# Refining a nanobody against the pyocin activator PrtN

The target is the pyocin activator protein PrtN from Pseudomonas.

Target sequence: MREDIEIEALASELEDDLVDRYGLMLGSNALSRELGYASHEAFRKAKQRGRIEVPLFDVPNRRGSFALSKEVATWIAKQRLSLAKLPDGMQEEAQ

Starting nanobody (both chains are numbered sequentially): QVQLQESGGGLVQPGGSLRLSCAASGTTSIGRAAGWYRQAPGKERELVASIFRRDFTIYAESVEGRFTISRDNVKNTLYLQMNSLKPEDTAMYYCRDILSDSWGQGTQVTVSS

All structures and effects on binding here are computed, not measured, and reflect how a prediction model judges the interface.

## Step 1: R53Y and Y59N

With R53Y and Y59N in CDR2, predicted affinity decreases. In the starting design, our first reference, binder Arg53 forms salt bridges with target Glu13 and Asp16 and a hydrogen bond with Ser12, while the backbone of binder Tyr59 bonds to target Arg2. The variant cannot be placed reliably. Losing a positive charge beside acidic residues may hurt, but the two changes cannot be separated.

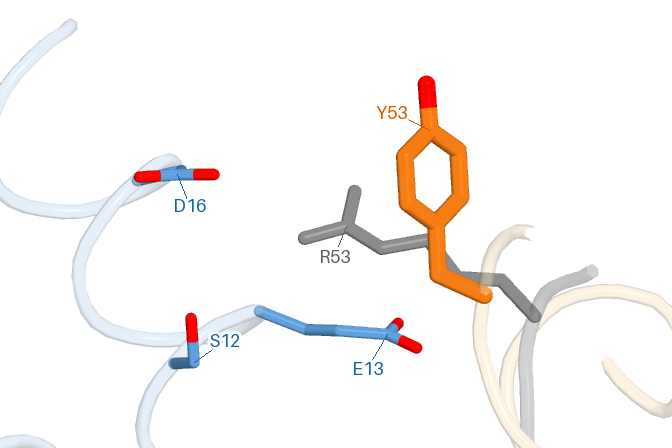
R53Y near target Ser12, Glu13 and Asp16, with the old side chain in gray, the new one in orange and target residues in blue. These views use one predicted model apiece and draw its polar contacts as dashes; some don't hold up in repeat predictions, and the text doesn't count them.

## Step 2: S29D

S29D in CDR1 leaves predicted binding essentially unchanged. Neither serine nor aspartate makes a lasting contact with the target, which probably explains the tolerance, although some contacts rearrange elsewhere. The reference stays.

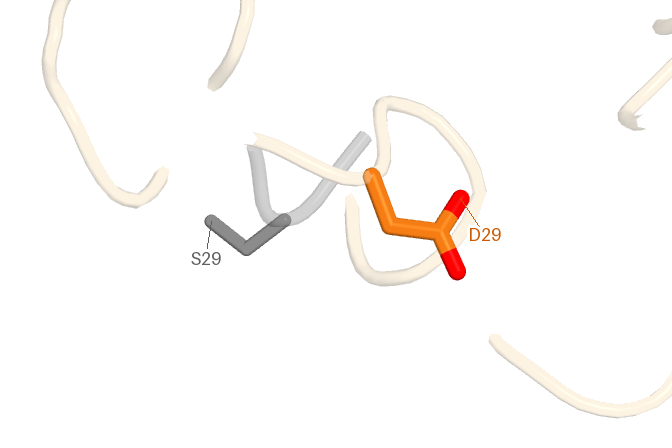
S29D, with no target residue near enough to draw.

## Step 3: S100Y

The S100Y variant, altered in CDR3, is expected to be a weaker binder. Binder Ser100 only grazes target Arg80, and with tyrosine there the model finds no dependable binding mode. So slight a contact does not explain the loss, and we keep serine.

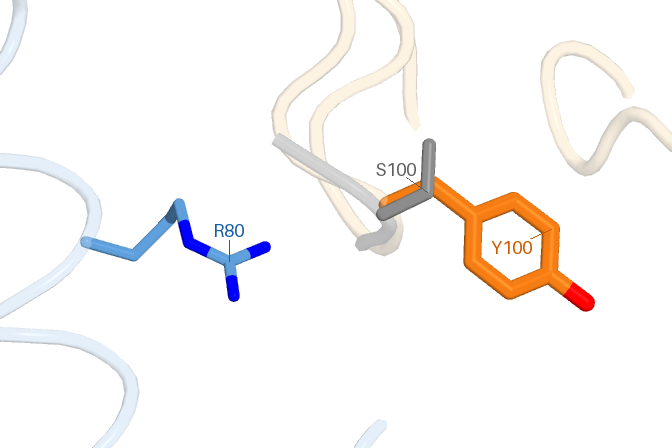
S100Y beside target Arg80.

## Step 4: R53Q and F56Y

Combining R53Q and F56Y in CDR2 leaves predicted affinity about the same. Binder Gln53 gives up arginine's salt bridges but still lies against target Glu13 and bonds to it through the backbone. Binder Tyr56 keeps phenylalanine's contact with target Ala9 and loses Ile5. The charge at 53 therefore seems dispensable, at least in this pairing. Neither change is retained.

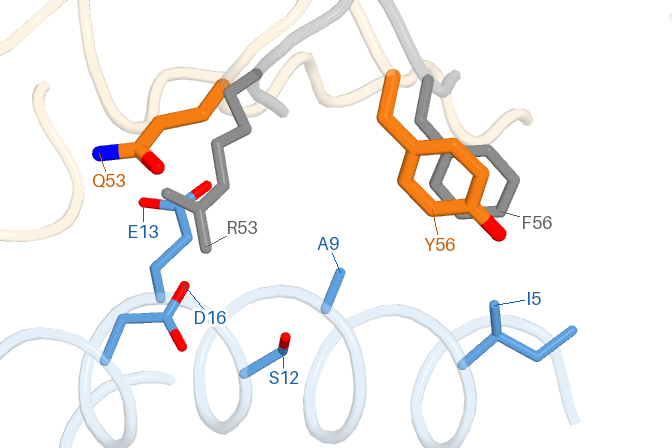
R53Q and F56Y with target Ile5, Ala9, Ser12, Glu13 and Asp16.

## Step 5: I98Y

I98Y in CDR3 sharply reduces predicted binding. In the reference, binder Ile98 rests against target Leu10 and Leu81, and its backbone bonds to Arg80. The tyrosine variant has no convincing docked structure. A long ring with a polar tip probably fits badly between these leucines, so isoleucine remains.

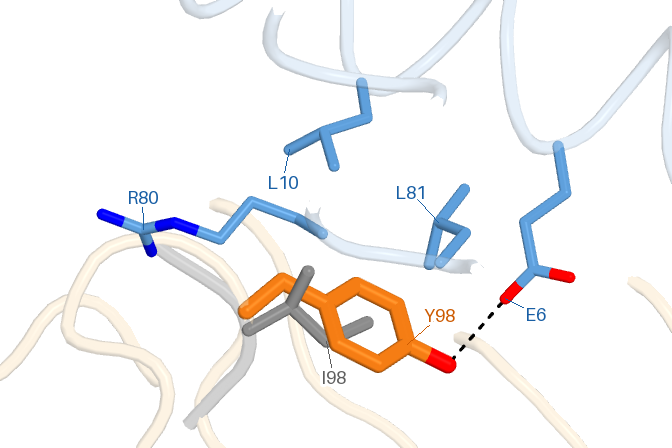
I98Y among target Glu6, Leu10, Arg80 and Leu81.

## Step 6: R32K and R96V

With R32K in CDR1 and R96V in CDR3, the nanobody is predicted to bind much more weakly. Binder Arg32 pairs with target Glu13 and Asp17 and bonds to the Glu13 backbone. Binder Arg96 lies against target Arg80, despite their like charges, and bonds to its backbone, which a valine side chain cannot do. With no reliable model of the variant, blame cannot be assigned, and both arginines stay.

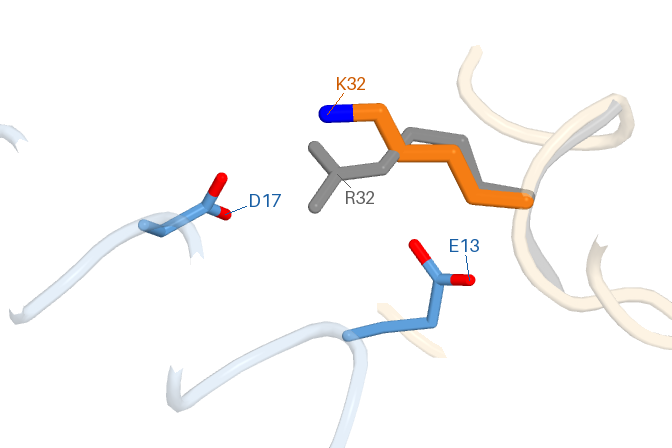
R32K near target Glu13 and Asp17, with the variant overlaid on the earlier design's pose.

## Step 7: L99I and D101N

Predicted affinity increases with L99I and D101N in CDR3. Binder Ile99 keeps the backbone hydrogen bond to target Arg80, though leucine's packing against Leu10 and Leu14 is absent in this model. Binder Asn101 lies against Arg80 as aspartate did and adds a hydrogen bond to target Glu92. A neutral amide may suit that acidic neighbor better, but neither change can be credited alone. The pair becomes the new reference.

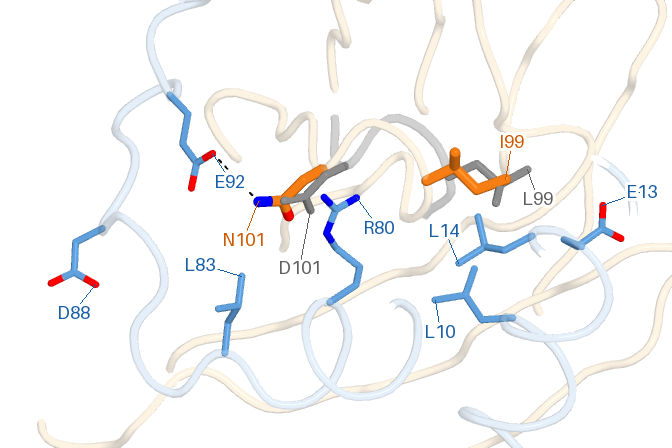
L99I and D101N with target Leu10, Glu13, Leu14, Arg80, Leu83, Asp88 and Glu92.

## Step 8: N101K

N101K makes for a far weaker predicted binder. Where binder Asn101 touches target Arg80 and bonds to Glu92, lysine yields no trustworthy arrangement of the complex. It could in principle pair with the glutamate, but its length and its charge near Arg80 may outweigh that. Asparagine stays.

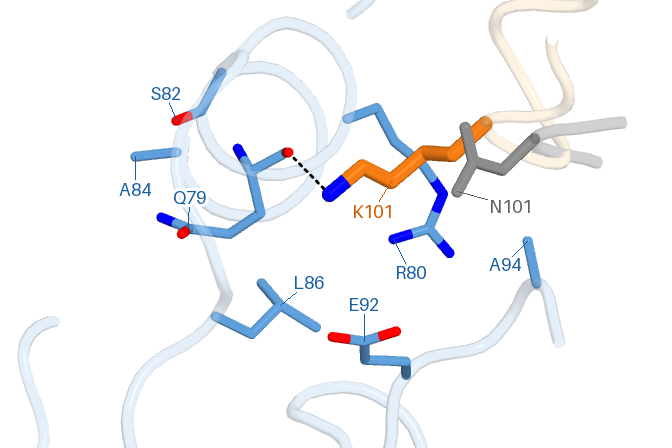
N101K amid target Gln79, Arg80, Ser82, Ala84, Leu86, Glu92 and Ala94.

## Step 9: R53K and I99D

When R53K is paired with I99D, predicted binding is reduced. Binder Lys53 still touches target Glu13, but the salt bridge moves from that residue to Asp16. Binder Asp99 preserves the backbone bond to target Arg80 while bringing a negative charge close to Glu13. That repulsion is a plausible cause, though not an isolated one. The reference holds.

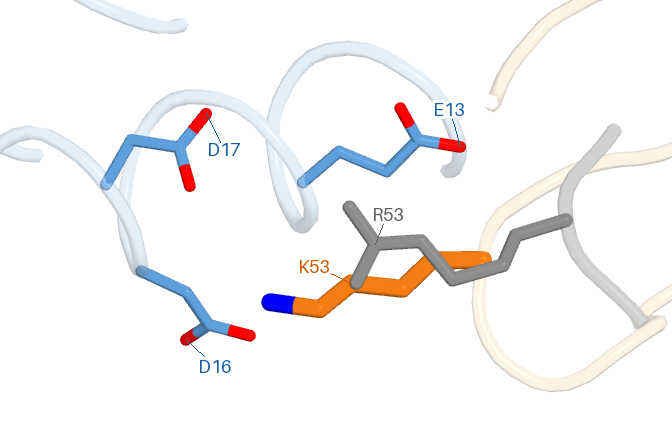
R53K near target Glu13, Asp16 and Asp17.

## Step 10: R53P and I58F

Predicted affinity decreases steeply with R53P and I58F in CDR2. In the reference, binder Arg53 pairs with target Glu13, and binder Ile58 sits against target Ile5 and Glu6. The variant does not settle into a credible pose. Proline could distort the loop, or phenylalanine could crowd the target helix. Both are discarded.

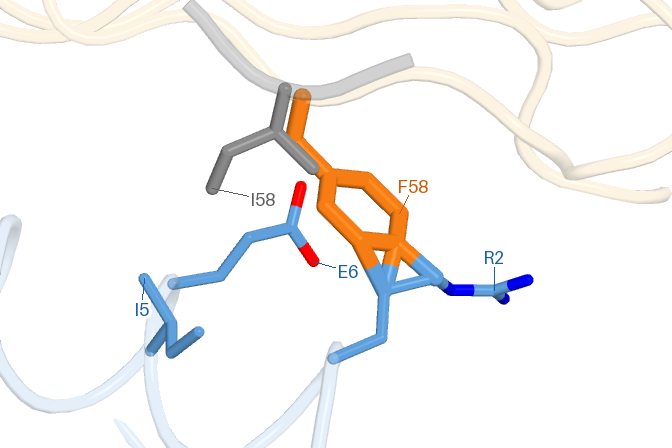
I58F beside target Arg2, Ile5 and Glu6.

## Step 11: I99W and S100D

The nanobody carrying I99W and S100D is predicted to bind more weakly. Binder Trp99 keeps the backbone bond to target Arg80 and spreads across Leu10, Glu13, Leu14 and Asp17, while binder Asp100, like serine, hardly meets Arg80. The broader contact brings no net benefit, perhaps because the ring covers carboxylates that prefer water, or because Asp100 carries its own cost. We keep the reference.

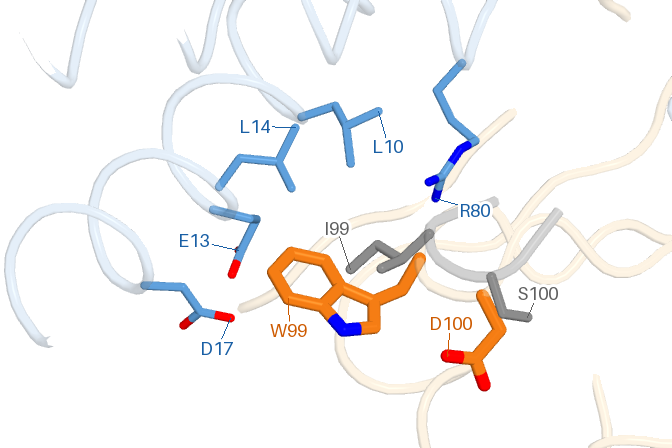
I99W and S100D with target Leu10, Glu13, Leu14, Asp17 and Arg80.

## Step 12: I99V

I99V alone reduces predicted binding. Binder Ile99 bonds to target Arg80 through its backbone, which valine could also do, yet the variant's placement is uncertain. The contacts give no clear reason, though valine may be too short to fill the space by the target's leucines. Isoleucine is retained.

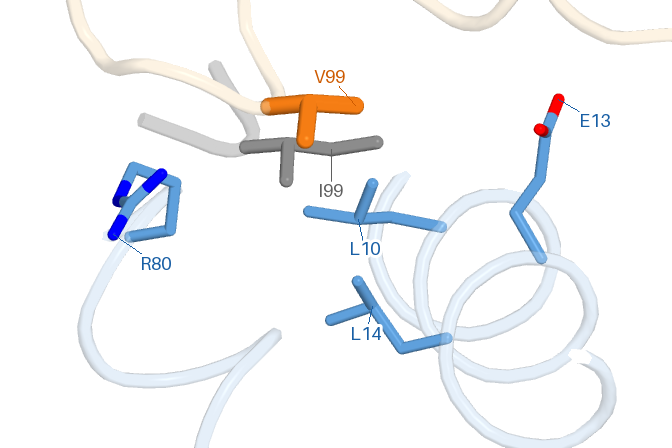
I99V near target Leu10, Glu13, Leu14 and Arg80.

## Step 13: R32Q

Predicted binding is about unchanged by R32Q. Binder Gln32 trades arginine's salt bridges to target Glu13 and Asp17 for a hydrogen bond to Asp17. The pose also shifts, bringing the binder's framework Tyr37 to target Glu6, and its Leu47 to Arg2 and Glu6. These contacts may offset the lost charge, but the reference stays.

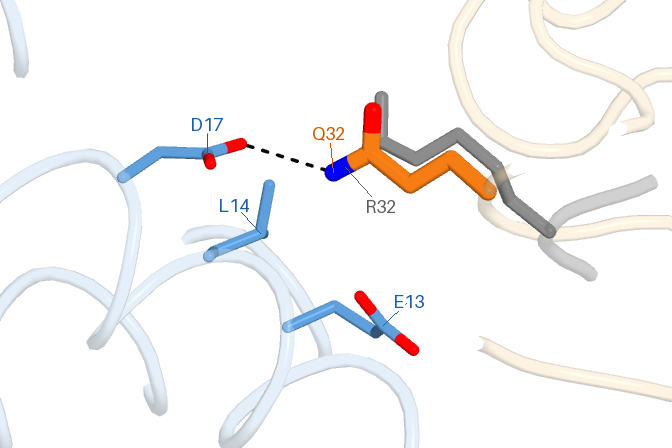
R32Q near target Glu13, Leu14 and Asp17.

## Step 14: F56V

With F56V, the design is expected to be a stronger binder. Binder Phe56 packs against target Ile5 and Ala9, whereas valine just brushes Ile5. Elsewhere, binder Ile98 regains its packing against target Leu81. Removing the ring may let the nanobody seat better overall, since the local contacts alone do not explain the gain. This variant becomes the reference.

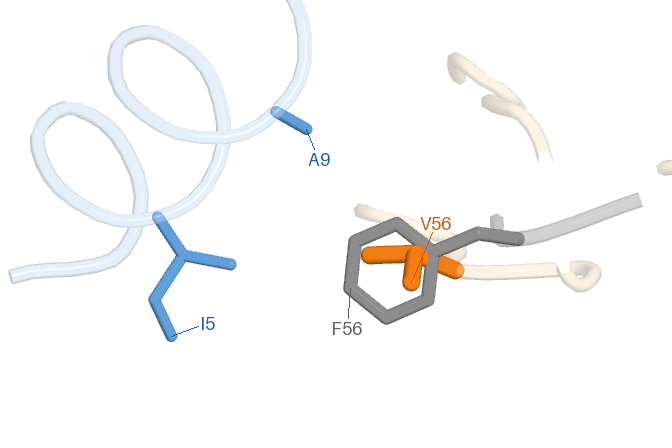
F56V beside target Ile5 and Ala9.

## Step 15: S100H

With S100H, predicted affinity decreases. Histidine, like serine, scarcely reaches target Arg80, and binder Arg32 loses its packing against target Glu13. Every replacement for binder Ser100 so far has been larger and has come with a predicted loss, so the loop's own shape may favor a small residue. Serine stays.

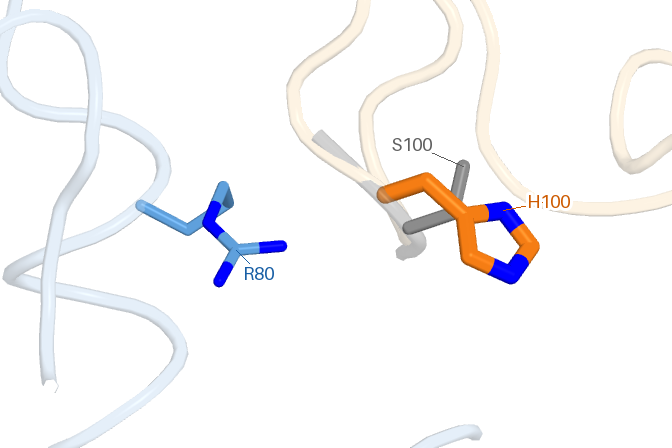
S100H beside target Arg80.

## Step 16: N101H

The N101H variant is predicted to bind far more weakly. Binder Asn101 rests against target Arg80 in the current reference, and histidine leaves the complex without a well-defined pose. As with lysine, the larger side chain may be hard to accommodate, so asparagine remains.

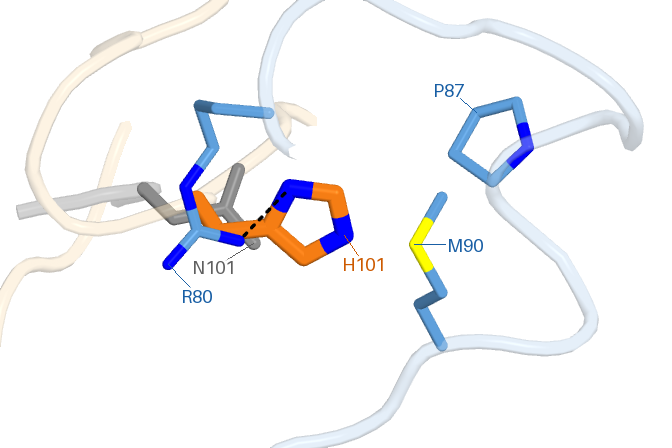
N101H near target Arg80, Pro87 and Met90.

## Step 17: I58V

Predicted binding is improved by I58V. Binder Val58 packs against target Arg2, Ile5 and Glu6, just as isoleucine does, so the contacts do not account for the difference. A slightly smaller group may sit more comfortably against the helix, consistent with the poor showing of the pair containing I58F. The change joins the reference.

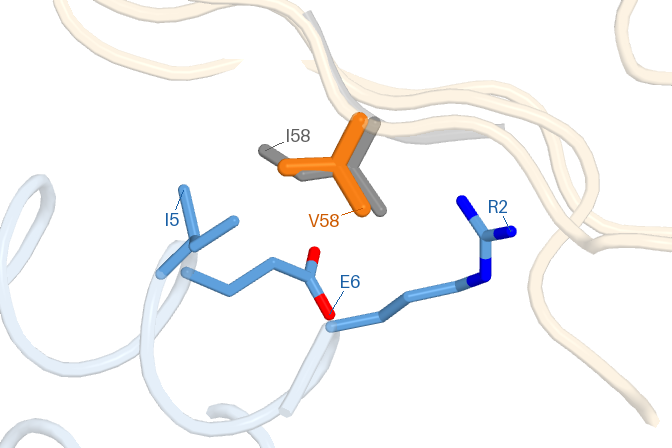
I58V beside target Arg2, Ile5 and Glu6.

## Step 18: N101R

N101R is expected to give a weaker binder. Where binder Asn101 simply touches target Arg80, arginine also packs on Leu86, pairs with Glu92 and bonds to the backbone of Gln79, Ser82 and Ala84. However, the pose shifts, and binder Ile98 leaves target Leu10 while binder Arg32 loses its bond to the target's Glu13 backbone. Accommodating the long side chain seems to cost more than it gains, and the reference stands.

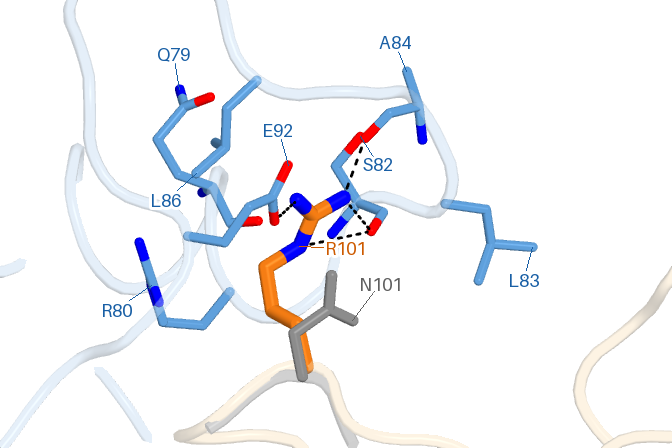
N101R among target Gln79, Arg80, Ser82, Leu83, Ala84, Leu86 and Glu92, with the old binder overlaid on the new pose.

## The final design and what PrtN favors

The best design carries F56V, I58V, L99I and D101N. It is predicted to bind much more tightly than the starting nanobody, with moderate confidence in the modelled interface.

Final sequence: QVQLQESGGGLVQPGGSLRLSCAASGTTSIGRAAGWYRQAPGKERELVASIFRRDVTVYAESVEGRFTISRDNVKNTLYLQMNSLKPEDTAMYYCRDIISNSWGQGTQVTVSS

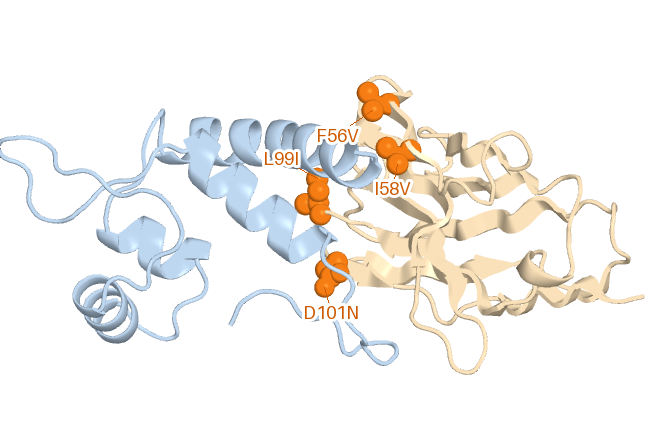
The final complex, with the target in pale blue, the binder in pale orange and side chains that differ from the start as orange spheres.

The predictions favor a CDR3 that bridges the target's N-terminal helix and the region around Arg80. Binder Ile98 packs on target Leu10 and Leu81, binder Ile99 reaches Leu10 in the final model, and both backbones bond to Arg80. Medium-sized aliphatic side chains suit these positions. Binder Arg96 also bonds to the target's Arg80 backbone, though it was never changed alone. Next to this anchor, small serine is preferred at 100 and compact, neutral asparagine at 101.

Along the N-terminal helix, binder Phe52 covers target Glu6, Ala9 and Leu10, binder Ser50 bonds to Glu6, and framework Glu64 pairs with target Arg2, all untested. Valine is favored at binder positions 56 and 58. The acidic target residues Glu13 and Asp17 are met by binder Arg32, with Arg53 also on Glu13, but glutamine appears tolerable at either position (at 53, alongside F56Y).

The predictions argue against tyrosine at binder position 98, valine at 99, and larger residues at 100 or 101. Less certainly, since they come only in pairs, they disfavor aspartate or tryptophan at 99, proline or tyrosine at 53, and phenylalanine at 58. Extra bulk tends to lower predicted binding here, even when it adds contacts.